The starting design is an antibody Fv, a VH domain paired with a VL domain, modelled against 6-pyruvoyl tetrahydrobiopterin synthase.

Target: MYKLVSFVAVVVTVHGEVDPVTGMVMNLTDLKEYMEEAIMKPLDHKNLDLDVPYFADIVSTTENVAVYIWENLQKFLPVGVLYKVKVYETDNNIVVYKGE

Starting design: VH: EVQLQESGPSLVKPSQTLSLTCSVTGDSVTFGIWSWIRKFPGNKLEYMGYISANGNTRYHPSLKSRISITRDTSKNQYYLQLNSVTTEDTATYYCARHNGKYWGQGTSVTVSS VL: DIVLTQSPATLSVTPGDSVSLSCRASQSVGDYLHWYQQKSHESPRLLIKYASESISGIPSRFSGSGSGTDFTLSINSVETEDFGMYFCQQSYTDIPTFGGGTKLEIK

Structure prediction before any mutation:
Amino acid sequence: MYKLVSFVAVVVTVHGEVDPVTGMVMNLTDLKEYMEEAIMKPLDHKNLDLDVPYFADIVSTTENVAVYIWENLQKFLPVGVLYKVKVYETDNNIVVYKGE
Amino acid sequence: EVQLQESGPSLVKPSQTLSLTCSVTGDSVTFGIWSWIRKFPGNKLEYMGYISANGNTRYHPSLKSRISITRDTSKNQYYLQLNSVTTEDTATYYCARHNGKYWGQGTSVTVSS
Amino acid sequence: DIVLTQSPATLSVTPGDSVSLSCRASQSVGDYLHWYQQKSHESPRLLIKYASESISGIPSRFSGSGSGTDFTLSINSVETEDFGMYFCQQSYTDIPTFGGGTKLEIK
Repeated sequence: MYKLVSFVAVVVTVHGEVDPVTGMVMNLTDLKEYMEEAIMKPLDHKNLDLDVPYFADIVSTTENVAVYIWENLQKFLPVGVLYKVKVYETDNNIVVYKGE
Repeated sequence: EVQLQESGPSLVKPSQTLSLTCSVTGDSVTFGIWSWIRKFPGNKLEYMGYISANGNTRYHPSLKSRISITRDTSKNQYYLQLNSVTTEDTATYYCARHNGKYWGQGTSVTVSS
Repeated sequence: DIVLTQSPATLSVTPGDSVSLSCRASQSVGDYLHWYQQKSHESPRLLIKYASESISGIPSRFSGSGSGTDFTLSINSVETEDFGMYFCQQSYTDIPTFGGGTKLEIK
């Protein structure tokens, strides 16, 4: 039995100055937490149209899901750090969003 | 390891502006979502609003005309301003990271002449 | 405004008892319902997120259940340190709301 919408993968790309001590743009534990809150909790195994408030008024196409993920992640990340959100609905149905 | 601490006056006169500071250590206010929450006498909690990592704010509709949340990223602080206070604004004020994992200790504010 | 109604207002129990605290929402909040404990002179402490998800560092005797409008916090075998206030909070709306609380007190 399938949920209404399922995704194979979500890839989040960040960029910015690398911390000279850690060698990283940001703390990976924090990034995992933000992805959990912005992507997994609202979307994983959910009926997007019934369970997710954002999609009460917006059609839950893969493109709109990518925009949703982008907007949610922006709440947790400094301006300019979020570079790209890539959503794989299938191996061949892919949406890339860069905050247009 | 993340710590939040509220500071500001404990007594404010009616019609004045309440100004509070949240000082954050162990994390940067440029990441995550940072909130102000208050507890009234009688144990009623109210989520007042937040500032996002990108600087955008959201406020409780009943406070929208008189609340402002701002930040100073160089000091790693964020702020609450509540204009035109009345005795009904008497409460304990908390700063907190969104999702409720990290809270300040709270600061008691009385609005009285 | 989503109103969260907690019941009972006060629950008097003996250590070792198991208890259930209720939170009912005025409209569906999905699983966007969280539970907090607040003891006297302390800050709120997150116990359960998203109706039933455990939080690291919270004793396993705390568990949550429910979805939509009806939610329950269960405490299996109450300990003396568990007495205090319990609040539910919804995050379905951009600005969350809290329930009125349940006081758990020693009988």

VH rests its first two CDR loops on the target's Lys75 to Pro78, where a helix runs into a loop, and reaches target Glu33 with CDR-H3. VL lies alongside, meeting target Glu37, Lys41, Lys46, Pro53 and Lys75, largely through polar side chains.

All structures and binding effects here come from computation, and none has been measured. Binder residues are marked VH or VL and numbered sequentially along each chain, without an antibody numbering scheme. Each step is compared with the parent sequence, the best design up to that point.

Would VH T30K, VH N54L and VL Y92N together be a setback for this binder?

Prediction: Yes, binding worsens sharply, and no reliable pose emerges. In the parent, VH Thr30 and VL Tyr92 rest on target Pro78 and Pro53 respectively, while VH Asn54 only grazes target Gln74, Leu77 and Val79. Lysine and asparagine may be poorer partners for proline rings, but no single change can be blamed.

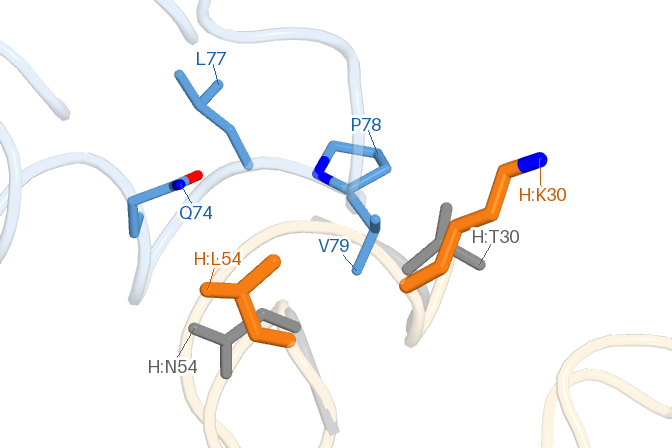
VH T30K and N54L near target Gln74, Leu77, Pro78 and Val79, with old side chains gray, new ones orange and target residues blue. Throughout, dashed lines are the polar contacts of just the one model drawn; the description keeps to bonds found in a majority of the models.

Is VL Y50A bad news for binding?

Prediction: Yes, very bad news, leaving the model unable to place the binder. VL Tyr50 in CDR-L2 hydrogen-bonds to target Glu37 and lies against Lys41. Alanine has neither the hydroxyl nor the ring, which probably removes both supports at once.

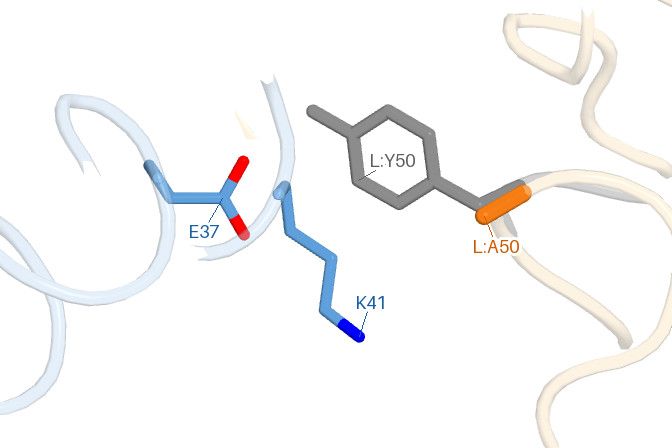
VL Y50A beside target Glu37 and Lys41.

What happens to binding if we go with VL Y32K?

Prediction: Nothing really; it is roughly unchanged. VL Tyr32 in CDR-L1 only brushes target Pro42, whereas lysine forms a salt bridge with target Glu36. The attraction may do little more than repay the cost of taking two charges out of water. The parent stays.

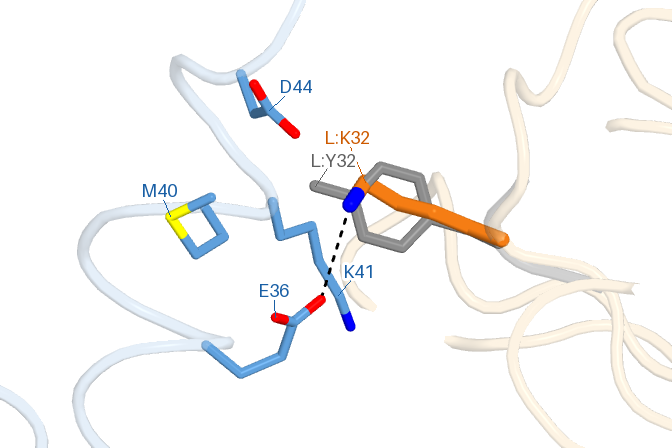
VL Y32K with target Glu36, Met40, Lys41 and Asp44.

What does VH I33N do to the interaction with the target?

Prediction: It loosens the interaction greatly, and no dependable pose remains. VH Ile33 in CDR-H1 presses against target Lys75 and Phe76. Asparagine is similar in size but polar, so it probably suits the phenyl ring and the lysine's carbon chain poorly.

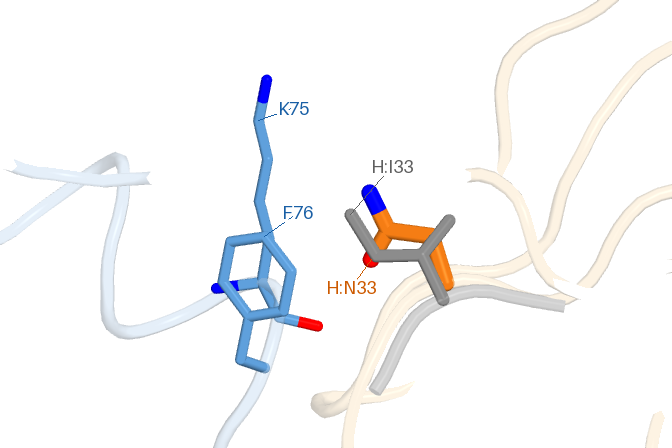
VH I33N next to target Lys75 and Phe76.

Do VH N54D, VH H98W and VL Y32R make this a weaker binder?

Prediction: Not weaker; stronger, in fact. VH His98 in CDR-H3 has no lasting target contact, but tryptophan reaches target Glu33, Tyr34 and Phe76. VH Asp54 settles against target Gln74, VL Arg32 hydrogen-bonds to the backbone of target Lys41, and VH Ala53 gains contact with target Pro78. A broad ring joining two target aromatics is a plausible source of the gain, though no change is tested alone. All three enter the parent sequence.

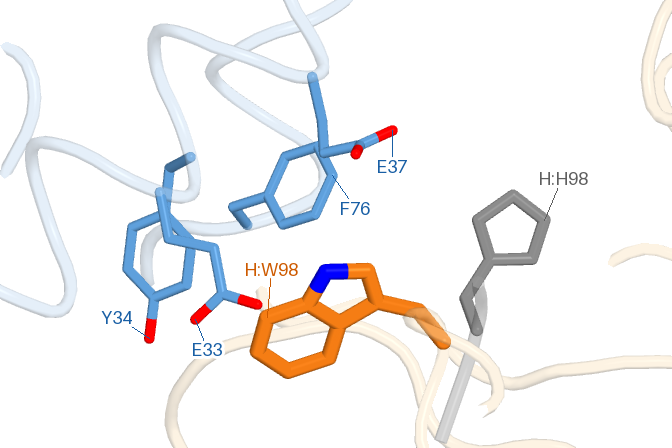
VH H98W among target Glu33, Tyr34, Glu37 and Phe76.

Would VH N99D take this binder backward?

Prediction: Yes, binding worsens severely, with no convincing pose. VH Asn99 in CDR-H3 hydrogen-bonds to target Glu33. Aspartate keeps the shape but replaces an amide donor with a negative charge, likely turning that bond into repulsion.

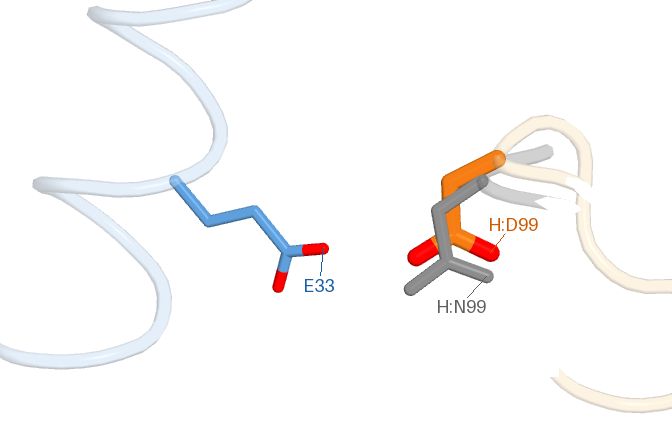
VH N99D near target Glu33.

Are VH S52G, D54N and K101Y together bad news for binding?

Prediction: No, neither good nor bad. VH Gly52 gives up most of serine's contact with target Lys75. VH Asn54 stays against target Gln74 and adds a hydrogen bond to its backbone, while VH position 101 has no stable target contact as lysine or tyrosine. Small losses and gains may cancel, and the charge of VH Asp54 appears unnecessary. The parent is kept.

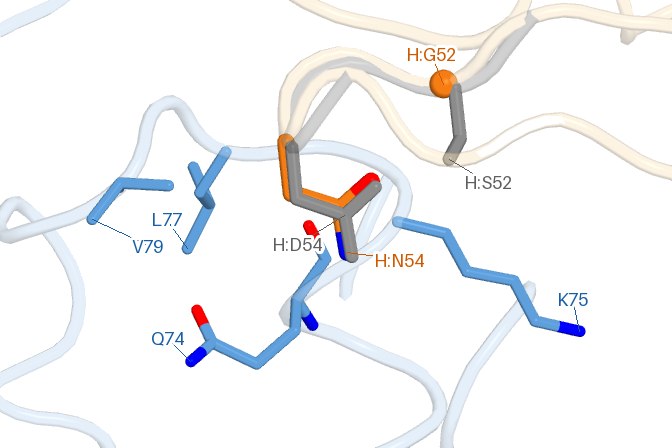
VH D54N and S52G with target Gln74, Lys75, Leu77 and Val79.

What happens to binding with VH A53P?

Prediction: Binding gets much weaker, and the pose becomes uncertain. VH Ala53 in CDR-H2 shares a backbone hydrogen bond with target Lys75 and nestles against Phe76, Leu77 and Pro78. Proline lacks an amide hydrogen and restricts the backbone, and either feature could upset this close fit.

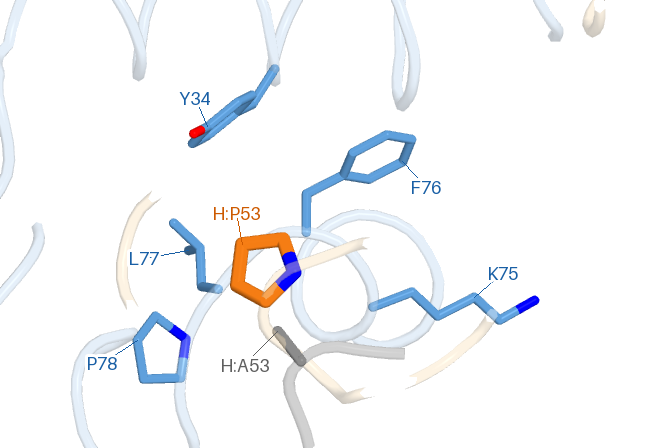
VH A53P with target Tyr34, Lys75, Phe76, Leu77 and Pro78.

What do VH F31W, VH G32T and VL E53L do to the interaction?

Prediction: They loosen it drastically, and the model finds no trustworthy pose. In the parent, VH Phe31 sits among target Met26, Tyr34, Leu77 and Pro78, VH Gly32 bonds backbone to backbone with target Phe76, and VL Glu53 pairs with target Lys41. Added bulk could crowd CDR-H1, and leucine cannot form a salt bridge, but this step does not separate those effects.

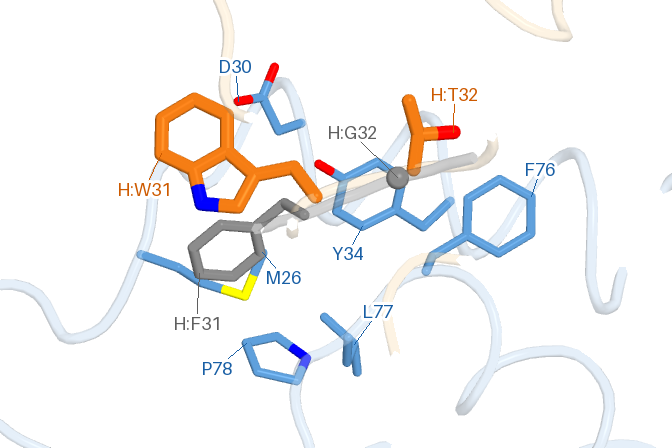
VH F31W and G32T with target Met26, Asp30, Tyr34, Phe76, Leu77 and Pro78.

Does VH G32R alone make this a weaker binder?

Prediction: Yes, a far weaker binder, without a credible pose. Having no side chain, VH Gly32 can bring its backbone right up to target Phe76. Arginine probably obstructs that approach or distorts the loop, and threonine may do likewise in the previous step.

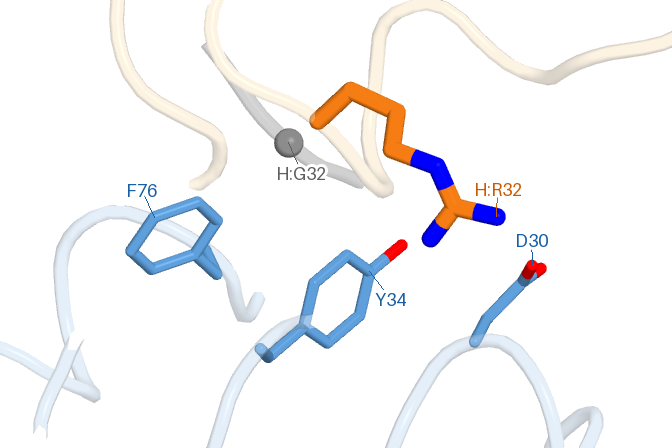
VH G32R near target Asp30, Tyr34 and Phe76.

Would VL P96D be a step backward?

Prediction: No, a step forward. Neither proline nor aspartate at this CDR-L3 position keeps in touch with the target, so the contacts do not explain the gain. An effect on loop shape or overall charge is only a guess. VL Asp96 joins the parent sequence.

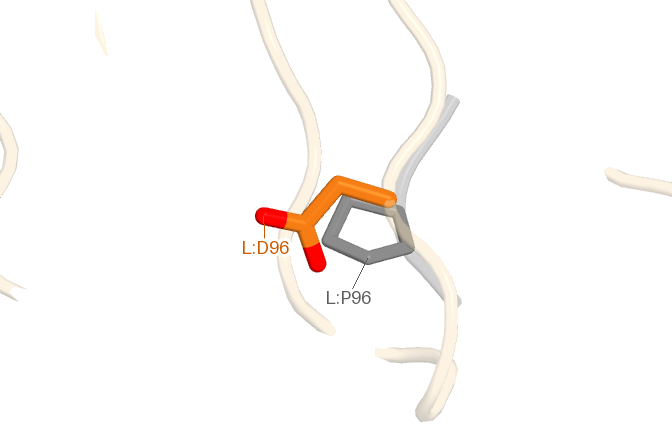
VL P96D, with no target residue close enough to draw.

Is VH W98Y bad news for binding?

Prediction: No, it makes little difference. VH Tyr98 keeps tryptophan's contacts with target Glu33, Tyr34 and Phe76, touches Glu37 and hydrogen-bonds to Glu33. The new bond may offset the smaller ring, and either aromatic seems to serve. Tryptophan remains in the parent.

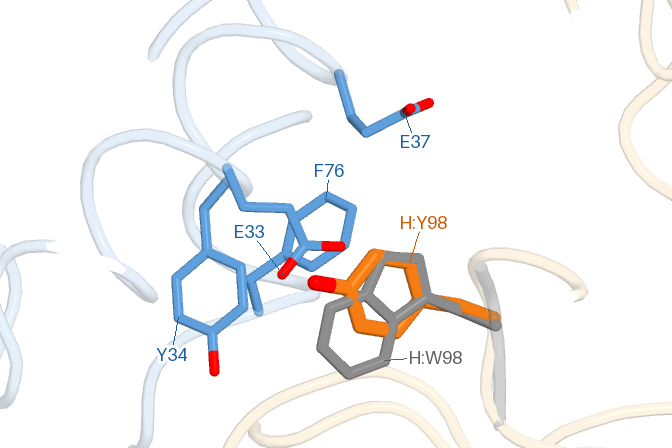
VH W98Y among target Glu33, Tyr34, Glu37 and Phe76.

What happens to binding if we try VH Y50V?

Prediction: It stays about the same. VH Tyr50 in CDR-H2 hydrogen-bonds to target Lys75, while valine makes no lasting contact. The salt bridge from VL Asp94 to that lysine also disappears. Both bonds to the lysine's tip therefore seem dispensable, perhaps because water can replace them. The change is not kept.

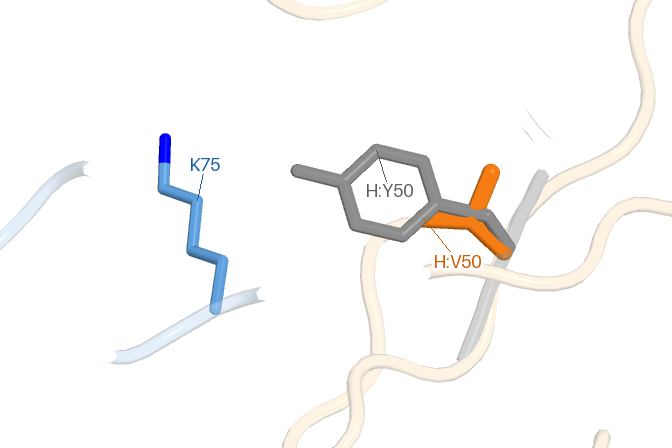
VH Y50V near target Lys75.

What do VH F31I, G32F and S52V do to the interaction?

Prediction: They loosen it greatly, leaving no clear pose. Isoleucine removes the ring that VH Phe31 sets among target Met26, Tyr34, Leu77 and Pro78, and valine replaces the serine against target Lys75. Phenylalanine puts a large group where VH Gly32 meets target Phe76. Given the G32R result, losing glycine may be enough, so the other two changes cannot be judged.

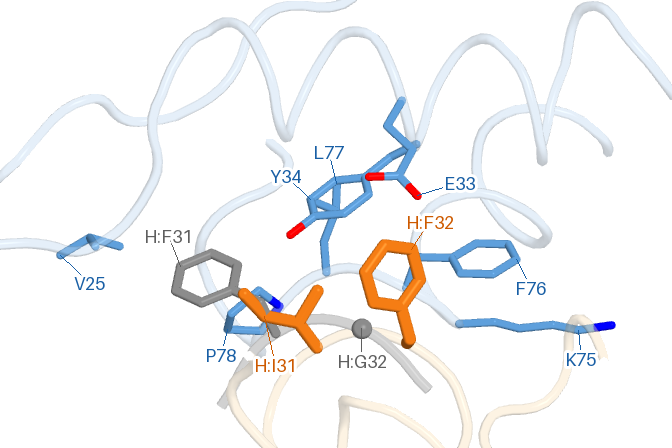
VH F31I and G32F with target Val25, Glu33, Tyr34, Lys75, Phe76, Leu77 and Pro78.

Does VL G30V make this a weaker binder?

Prediction: No, a stronger one. VL Gly30 in CDR-L1 makes no consistent target contact, whereas valine lies against target Lys46 and Asp51. Charged residues also have carbon surfaces, and a compact nonpolar group may cover them while sparing the neighbouring salt bridge from VL Asp31 to Lys46. VL Val30 is carried into the parent sequence.

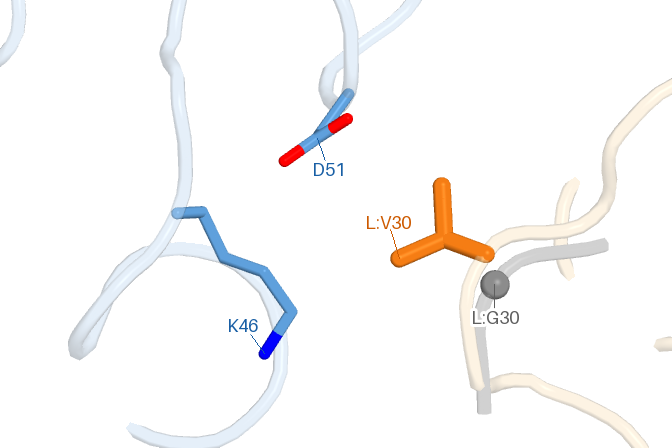
VL G30V beside target Lys46 and Asp51.

Would VH S28G, F31Y and Y50A set this binder back?

Prediction: No, it is more like standing still. VH Tyr31 preserves phenylalanine's contacts with target Met26, Tyr34, Leu77 and Pro78, suggesting room for a hydroxyl. VH position 28 has no stable target contact before or after. VH Ala50 loses what is now only a faint touch on target Lys75, and the VL Asp94 salt bridge again drops out. The parent stands.

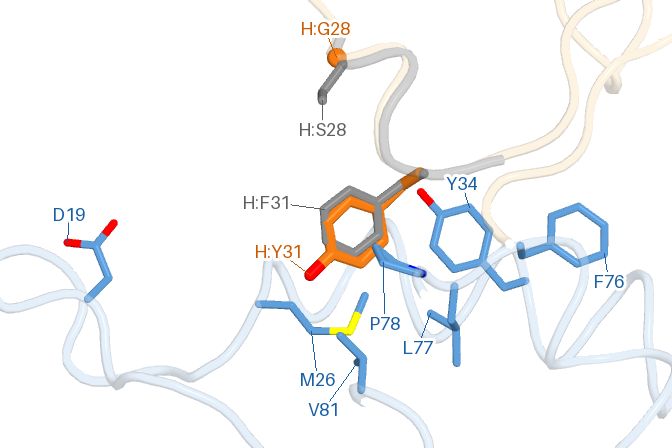
VH F31Y and S28G with target Asp19, Met26, Tyr34, Phe76, Leu77, Pro78 and Val81.

Is VL S91T bad news for binding?

Prediction: Neither good news nor bad. Serine and threonine at this CDR-L3 position both lack a persistent target contact. Neighbouring VL Tyr92 gains a hydrogen bond to the backbone of target Asp51, apparently worth too little to matter. Serine is retained.

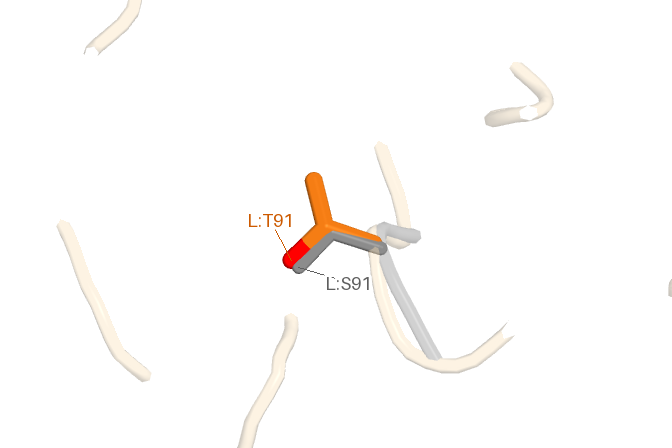
VL S91T, with no target residue within drawing range.

What happens to binding if we go with VH D54H?

Prediction: Binding gets much weaker, and the binder adopts a different pose. VH Asp54 rests on target Gln74, whereas histidine contacts target Lys75 through Pro78 and hydrogen-bonds to the backbone of Leu77. These contacts belong to a rearranged complex, so they do not simply add to the old ones. The ring may fit poorly where aspartate and asparagine are accepted. The change is discarded.

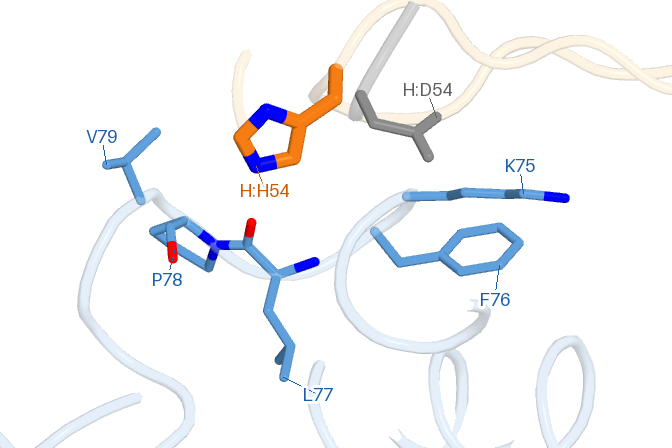
VH D54H with target Lys75, Phe76, Leu77, Pro78 and Val79.

The best design overall carries VH N54D and H98W with VL G30V, Y32R and P96D. It is predicted to bind far better than the start, with moderate confidence in the modelled interface.

Final design: VH: EVQLQESGPSLVKPSQTLSLTCSVTGDSVTFGIWSWIRKFPGNKLEYMGYISADGNTRYHPSLKSRISITRDTSKNQYYLQLNSVTTEDTATYYCARWNGKYWGQGTSVTVSS VL: DIVLTQSPATLSVTPGDSVSLSCRASQSVVDRLHWYQQKSHESPRLLIKYASESISGIPSRFSGSGSGTDFTLSINSVETEDFGMYFCQQSYTDIDTFGGGTKLEIK

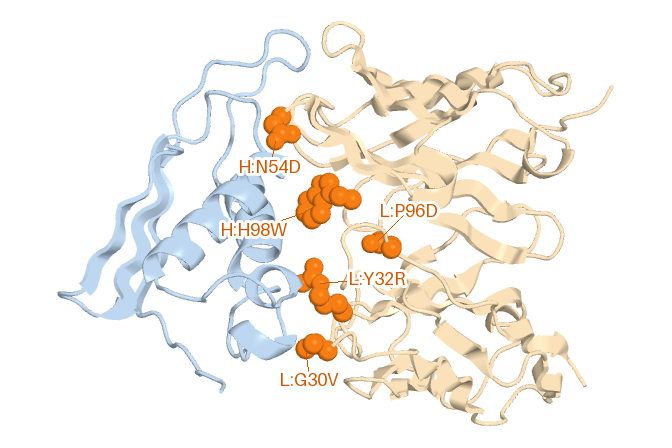
The whole final complex, with the target pale blue, the binder pale orange and side chains that differ from the start as orange spheres.

The predictions favor a close fit around target Tyr34 and Lys75 to Pro78. That means glycine at VH 32 and alanine at VH 53 for the backbone bonds, nonpolar isoleucine at VH 33, phenylalanine or tyrosine at VH 31, and tryptophan or tyrosine at VH 98. Aspartate or asparagine suits VH 54.

Toward the target's acidic helix, they favor hydrogen-bond donors: VH Asn99 for Glu33, which also pairs with VH Arg97, and VL Tyr50 for Glu37. Valine at VL 30 adds useful contact with target Lys46 and Asp51, and aspartate at VL 96 helps for reasons unexplained. VH 50 and the polar bonds to the tip of target Lys75 appear to matter little.

The predictions argue against bulk at VH 32, asparagine at VH 33, proline at VH 53, histidine at VH 54, a negative charge at VH 99 and trimming VL Tyr50 to alanine.